# Nanobody mutations against a bleomycin resistance protein

The target was a bleomycin resistance protein from Acidobacteriota.

Target sequence: MKITSVVLPDGRASDTTKPMVAALHHVNVTVSTEEEAAAKNFYGSILGLHQVPKPAGSRQSGAWYQIGGNQLHLSVEDGVRASLSSRHICFSVSDLTEAENRFRDAGVEIVPDPRPIPGTRRFYVRDPGGNQLEIVQQT

Starting nanobody, numbered sequentially: QVQLQESGGGLVQPGGSLRLSCAASGTSFNLPYMGWYRQAPGKERELVASIFGRAIKNYAESVEGRFTISRDNVKNTLYLQMNSLKPEDTAMYYCRDSFSESWGQGTQVTVSS

Structure prediction before any mutation:
Amino acid sequence: MKITSVVLPDGRASDTTKPMVAALHHVNVTVSTEEEAAAKNFYGSILGLHQVPKPAGSRQSGAWYQIGGNQLHLSVEDGVRASLSSRHICFSVSDLTEAENRFRDAGVEIVPDPRPIPGTRRFYVRDPGGNQLEIVQQT
Amino acid sequence: QVQLQESGGGLVQPGGSLRLSCAASGTSFNLPYMGWYRQAPGKERELVASIFGRAIKNYAESVEGRFTISRDNVKNTLYLQMNSLKPEDTAMYYCRDSFSESWGQGTQVTVSS
């Protein structure tokens, strides 16, 4: 039996089968000041993401990119050692072999999937800030 | 721990060439983002060139067109080809790995006229 209601403090019931989070809205990655130019090349050229304007009054540094119906925000933050972390974003790609070839042609190291999941093809790379990225074949 | 060892510095006449090498050792992991920095007497250390992977290269304006950064992943070695050297290129040159924030001890380049 699913739990389908919760009594709120005012006595109203809520539907607990509808998740509070509706969707992923955007993701943010940071790179240091010295890494910003390389990161813009990585996301804009190697990954081919389309850059979109940032809101008026936002910081001049960084960039915003469109990914389908969502966005990736590139911000500048010094003093972070992302390369020590397995925290990552996963991008779905239409052709994993083509993606792999593009990374190899750019000399970006491909890290093979250390824990294969049946039915899933993927690999890992790091961006210029050391942020780990998972690249998965769209099914 | 990443250890970096620079070599290839020396005394050269203006217009000459040098090739700097930086051998990386320590752990067996890839060093995806490396660079060359330089520091002249009385000056701050400045970025000369950087490379992410093999394809994403950046150069200081003062060296663009004269210097070429490259790497050999089999030898785990970073290079800086320095052509058309000028007296203002005189400095201690340092190799850096951005991800580990490791520095080499430096190699002196002196361009004497």
């Amino acid at each position: 039996m699913k739990i389908t209601s919760v009594v709120l403090p005012d006595g109203r019931a809520s539907d607990t089968t509808k998740p509070m989070v509706a969707a992923l809205h955007h993701v943010n990655v940071t790179v240091s000041t010295e890494e910003e130019a390389a990161a813009k090349n990585f996301y804009g050229s190697i990954l081919g993401l389309h850059q979109v304007p940032k809101p008026a009054g936002s910081r001049q540094s960084g960039a915003w990119y469109q990914i389908g119906g969502n966005q990736l925000h590139l911000s500048v933050e010094d003093g972070v050692r992302a390369s020590l972390s397995s925290r990552h974003i996963c991008f779905s790609v239409s052709d994993l072999t083509e993606a792999e070839n593009r990374f190899r042609d750019a000399g970006v190291e491909i890290v093979p999937d250390p824990r294969p999941i049946p039915g899933t093809r993927r690999f890992y790379v790091r961006d210029p800030g050391g942020n780990q990225l998972e690249i998965v074949q769209q099914t | 721990q990443v250890q970096l060892q620079e070599s290839g510095g020396g005394l050269v006449q203006p217009g000459g060439s040098l090739r700097l090498s930086c051998a990386a050792s320590g752990t067996s992991f890839n060093l995806p983002y490396m660079g060359w920095y330089r520091q002249a007497p009385g000056k701050e250390r400045e970025l000369v060139a950087s490379i992410f992977g093999r394809a994403i290269k950046n150069y200081a304006e003062s060296v663009e067109g004269r210097f070429t950064i490259s790497r050999d992943n089999v030898k785990n070695t970073l290079y800086l080809q320095m052509n058309s050297l000028k007296p203002e290129d005189t400095a201690m040159y340092y190799c850096r790995d951005s991800f580990s924030e490791s520095w080499g001890q430096g190699t002196q380049v002196t361009v004497s006229s």

All structures and binding effects here were model predictions, and experiments might show otherwise.

## G53S, R54F and S100T

These mutations were predicted to reduce binding sharply relative to the parent, the best design so far. In CDR2, Arg54 had hydrogen-bonded to the backbone of target Arg104, Asp105 and Ala106, whereas Gly53 and CDR3's Ser100 made only glancing contact. The candidate had no reliable pose, leaving the cause unresolved, and was discarded.

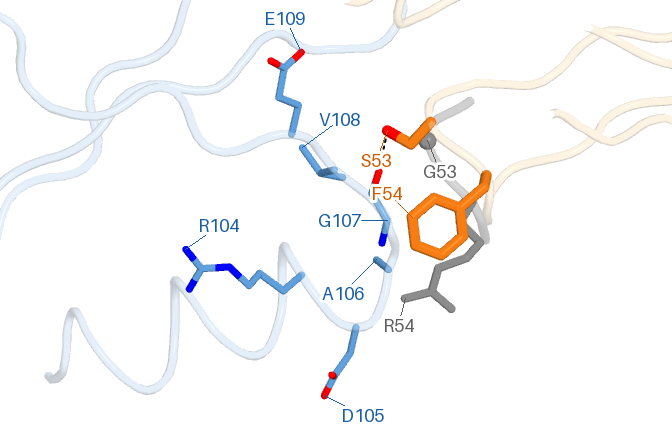
R54F and G53S near target Arg104 to Glu109, with old side chains gray, new ones orange and target residues blue. Here and below, any dashes link polar atoms that lie close in one sampled model; the discussion ignores those that don't recur across predictions.

## Y33H and F99P

Pairing Y33H with F99P was computed to be strongly unfavorable. Tyr33 in CDR1 and Phe99 in CDR3 had flanked target Pro128, and Phe99's backbone had hydrogen-bonded to target Ser83. Histidine offers less nonpolar surface and proline lacks a backbone NH, so either might explain why no dependable pose emerged. The parent was retained.

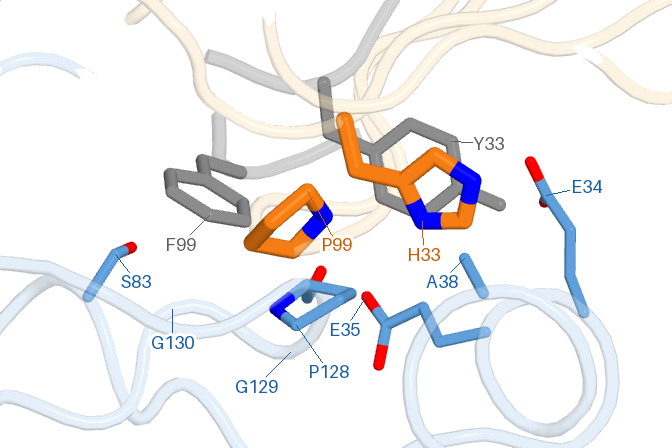
F99P and Y33H with target Glu34, Ala38, Ser83 and Pro128.

## R96Y

After R96Y, the binder showed a large predicted loss in affinity and was rejected. Arg96 in CDR3 had formed a salt bridge with target Glu34, which neutral tyrosine cannot reproduce. Lost charge or a poorly fitting ring may have been responsible, but the complex was too uncertain to tell.

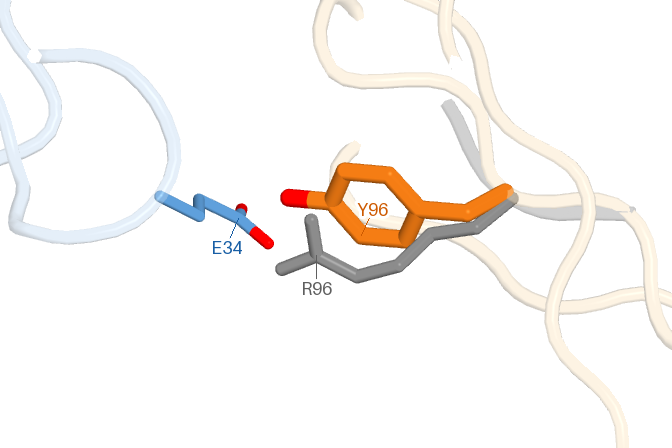
R96Y beside target Glu34, overlaid on the parent's pose.

## F52M and F99L

On this prediction, F52M with F99L made binding much weaker. Phe52 in CDR2 had rested against target Phe42, Asp127 and Pro128, and Phe99 against the Pro128 to Gly130 loop. Both replacements were hydrophobic, suggesting that ring shape mattered at one site or both. No credible pose was found, and the parent stood.

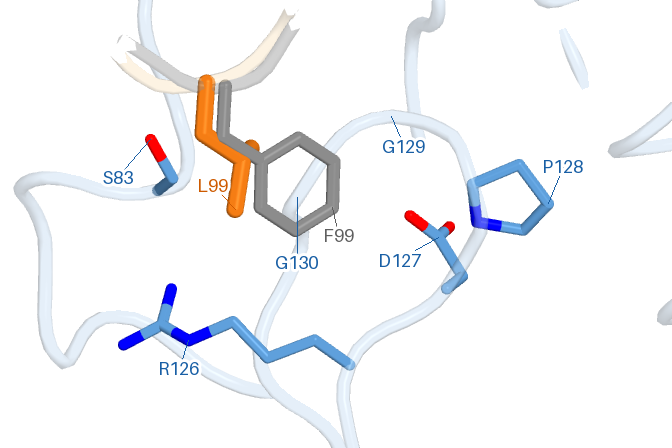
F99L near target Ser83 and Arg126 to Gly130, overlaid on the parent's pose.

## F52T and I56E

This candidate was also expected to reduce binding greatly and was dropped. Ile56 in CDR2 had lain against target Ala38, Asn41, Phe42 and Ile46, a largely nonpolar helical surface. A carboxylate there would probably be costly, as would shrinking Phe52, although the pose remained undetermined.

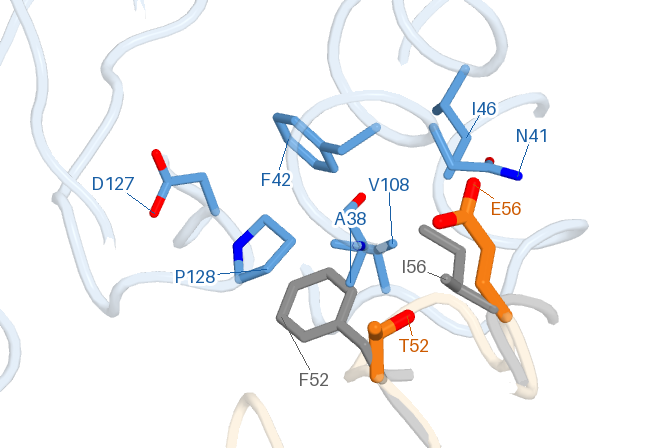
F52T and I56E near target Phe42, Ile46 and Pro128, overlaid on the parent's pose.

## F52Y

The modelled effect of F52Y was favorable, and it was carried forward. Tyrosine preserved the ring's contacts, added packing against target Val108 and Arg126, and hydrogen-bonded to the Arg126 backbone, presumably through its hydroxyl. These gains apparently outweighed losses elsewhere, including the bridge from binder Arg96 to target Glu34.

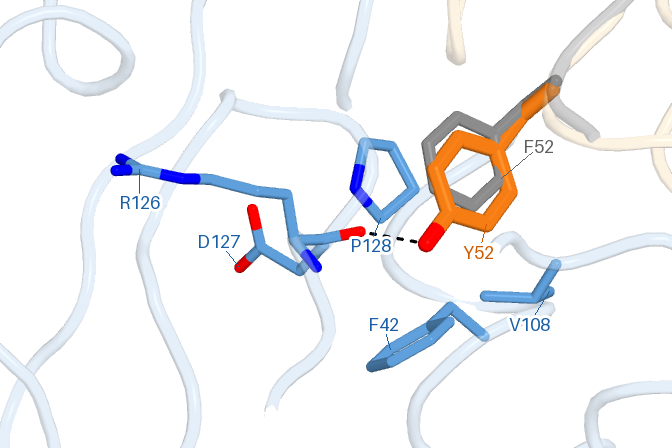
F52Y among target Phe42, Val108, Arg126 and Pro128.

## Y52G and G53A

With Y52G and G53A, predicted affinity fell far below the parent's, and neither was kept. Glycine removed the ring and hydroxyl that had engaged target Phe42 and Arg126, while alanine added bulk near target Ala106 to Val108. The missing ring seemed the likelier cause, but no trustworthy pose was available.

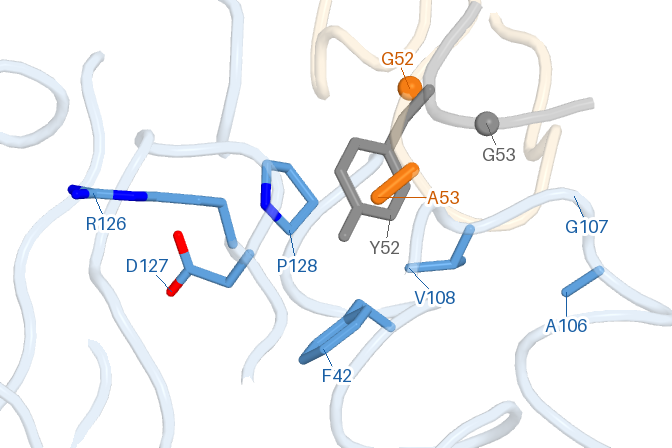
Y52G and G53A near target Phe42, Val108 and Arg126, overlaid on the parent's pose.

## R54K and A55V

These CDR2 mutations made predicted binding stronger and entered the parent. Lys54 gave up arginine's hydrogen bond to target Arg104, but kept the backbone pairing with target Ala106 and now packed against that residue. Val55 also touched Ala106, though without alanine's backbone bond. Better nonpolar fit may have compensated for the lost bonds.

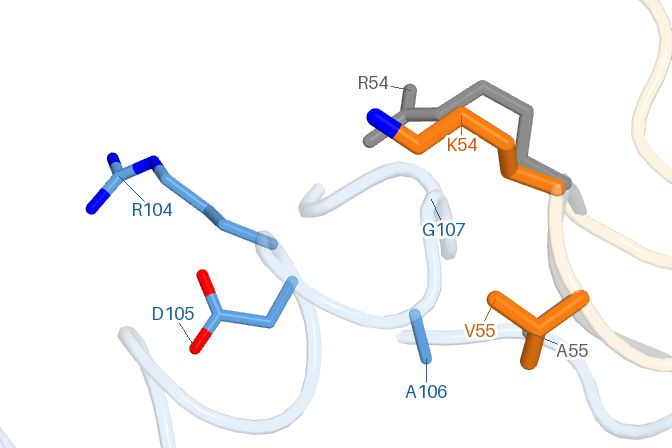
R54K and A55V along target Arg104 to Gly107.

## F29K, P32L and S100T

Together, these mutations were predicted to improve binding, and all were retained. In CDR1, Pro32 had merely grazed target Glu109, whereas the longer Leu32 packed against target Arg126. Lys29, like phenylalanine, only brushed Glu109, albeit with a complementary charge. Thr100 lacked the backbone bond that Ser100 had by then made with target Arg81. Leucine offered the clearest explanation but was not tested alone.

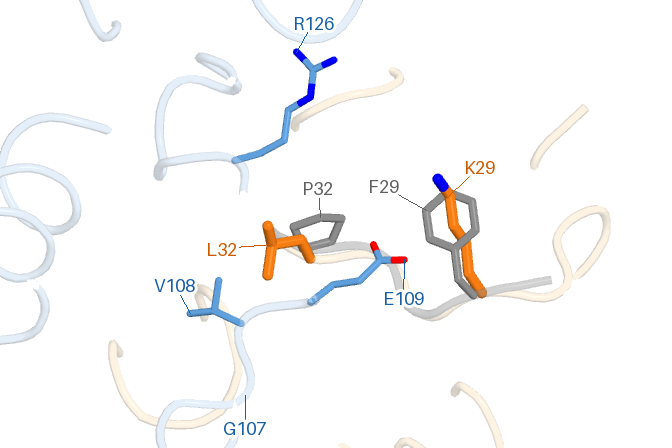
P32L and F29K near target Glu109 and Arg126.

## S28D and S98F

This pair was favorable in the model and was adopted. Neither serine had made lasting contact, nor did Asp28 in CDR1, but Phe98 in CDR3 reached target Glu35, plausibly covering its aliphatic portion. Binder Arg96 regained its bridge to target Glu34 and Asn58 met target Ala37, while Phe99 left target Pro128. Any benefit could therefore have been partly indirect.

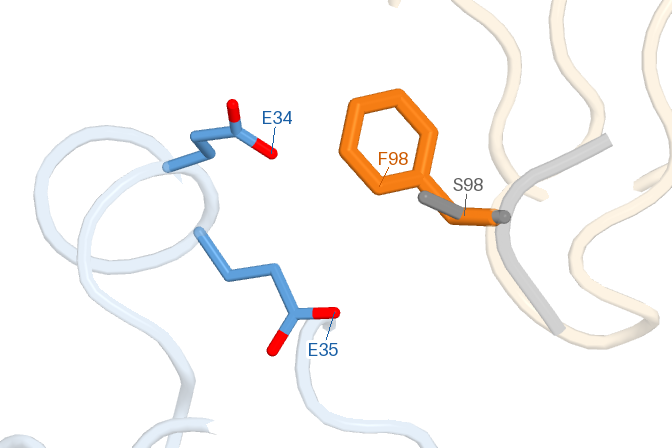
S98F beside target Glu34 and Glu35.

## Y52F and I56T

After these mutations, the binder showed a predicted loss in affinity, so the parent was kept. Phe52 retained the packing but lost the hydrogen bond to target Arg126, consistent with the earlier preference for tyrosine. Thr56 gained a hydrogen bond to target Asn41 but no longer reached Phe42 or Ile46, probably a poor exchange.

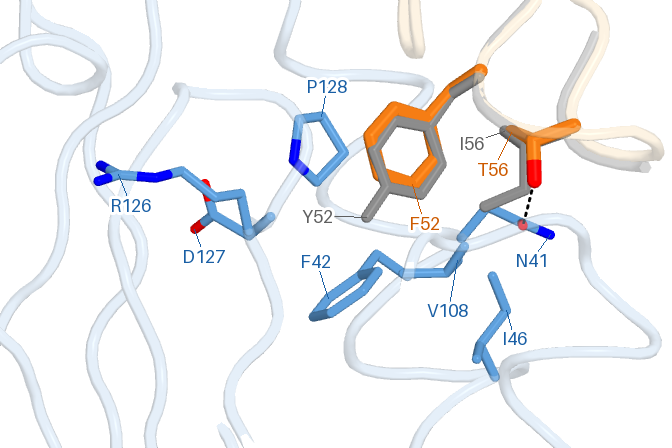
Y52F and I56T with target Asn41, Phe42, Ile46 and Arg126.

## N30P and Y33F

On this prediction, these CDR1 mutations strengthened binding, and they were carried forward. Asn30 no longer held its original bond to target Glu109, and Pro30 likewise made no persistent contact, though it may have stiffened the loop. Phe33 kept tyrosine's packing against target Glu35 and Pro128 and added Ala38, suggesting that the hydroxyl was dispensable.

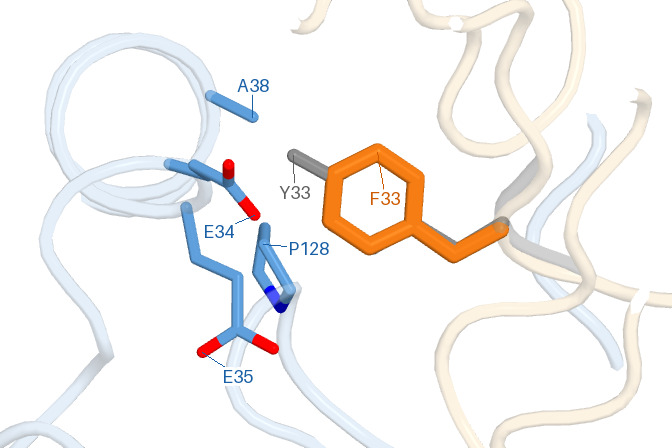
Y33F among target Glu35, Ala38 and Pro128.

## L32I and F99D

This candidate was computed to reduce binding severely and was rejected. Ile32 lay against target Glu109 instead of Arg126. Asp99 kept the backbone bond to target Ser83 but lost phenylalanine's packing against Ser83, Arg126 and Gly130. The backbone bond apparently could not make up for the lost nonpolar cover.

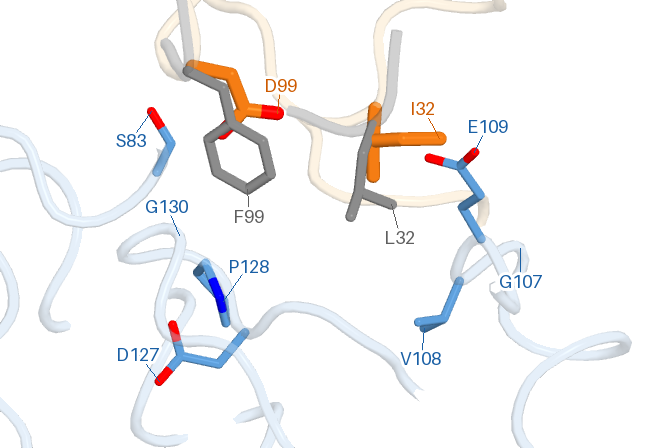
F99D and L32I near target Ser83, Glu109 and Gly130.

## G53D and T100A

The predicted effect of this pair was strongly unfavorable, and it was discarded without a well-defined pose. Gly53 had skimmed target Ala106 and Gly107, where aspartate might not fit. Thr100 was by then bonded to target Arg81 through its backbone, which alanine could in principle do too, making G53D the more plausible cause.

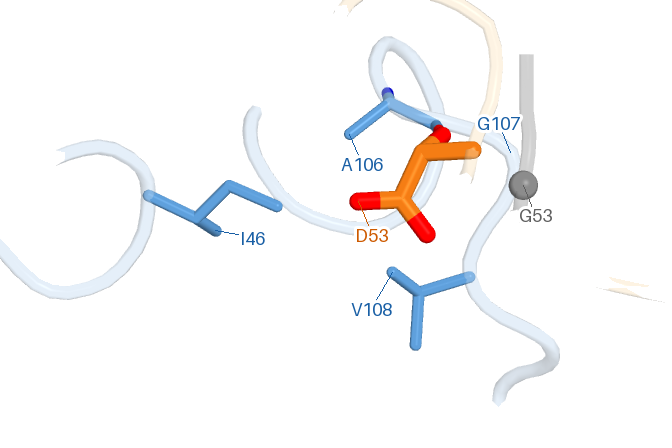
G53D near target Ile46 and Ala106 to Val108.

## V55Q and F99H

With V55Q and F99H, expected affinity dropped below the parent's, and neither was adopted. Gln55 stayed against target Ala106 and added a hydrogen bond to the Asp105 backbone. His99 kept the Ser83 bond and gained others to the backbone of target Asp127, Pro128 and Gly130, but lost Phe99's packing against Arg126. The new bonds perhaps failed to repay the cost of desolvating polar groups.

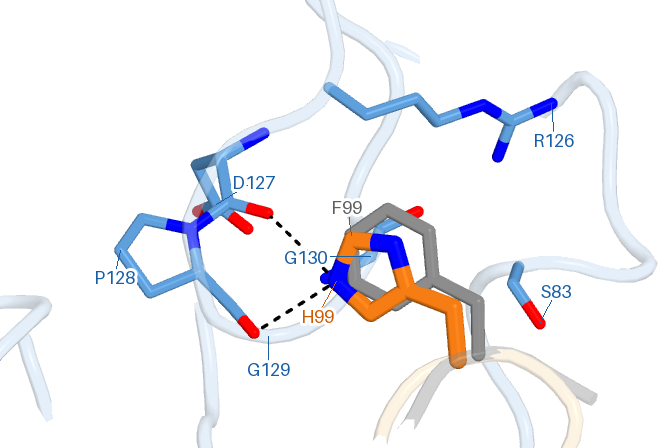
F99H with target Ser83 and Arg126 to Gly130.

## The resulting design

The best design was the candidate that introduced N30P and Y33F. It carried S28D, F29K, N30P, P32L, Y33F, F52Y, R54K, A55V, S98F and S100T, and was predicted to bind far better than the starting nanobody, with a confidently modelled interface.

Final sequence: QVQLQESGGGLVQPGGSLRLSCAASGTDKPLLFMGWYRQAPGKERELVASIYGKVIKNYAESVEGRFTISRDNVKNTLYLQMNSLKPEDTAMYYCRDFFTESWGQGTQVTVSS

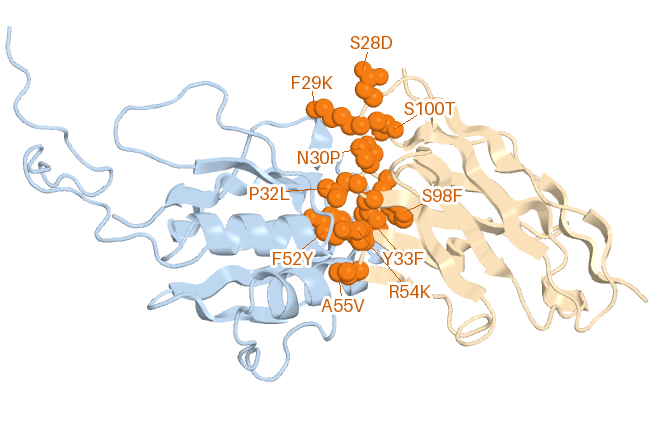
The final complex, with the target pale blue, the binder pale orange and side chains differing from the start as orange spheres.

## What the predictions favored

The predictions favored aromatic and aliphatic side chains around target Phe42 and the Arg126 to Gly130 segment. On the binder, this meant Tyr52, whose ring packed while its hydroxyl apparently reached the Arg126 backbone, together with Leu32, Phe33, Ile56 and Phe99. Lys54 and Val55 suited target Ala106, and Phe98 suited Glu35. Positive charges met the target's glutamates, with Arg96 bridging to Glu34 and, in the final model, Lys29 to Glu109. Framework Tyr37 also hydrogen-bonded to Glu34.

The changes to avoid were removing the ring at binder position 52, replacing Phe99 or Arg96, adding a side chain at Gly53, and placing polar residues at position 56. Only the preferences at 52 and 96 had support from single mutations, with the rest inferred from combinations. Extra hydrogen bonds did not improve predicted binding in candidates that also gave up nonpolar packing at position 56 or 99.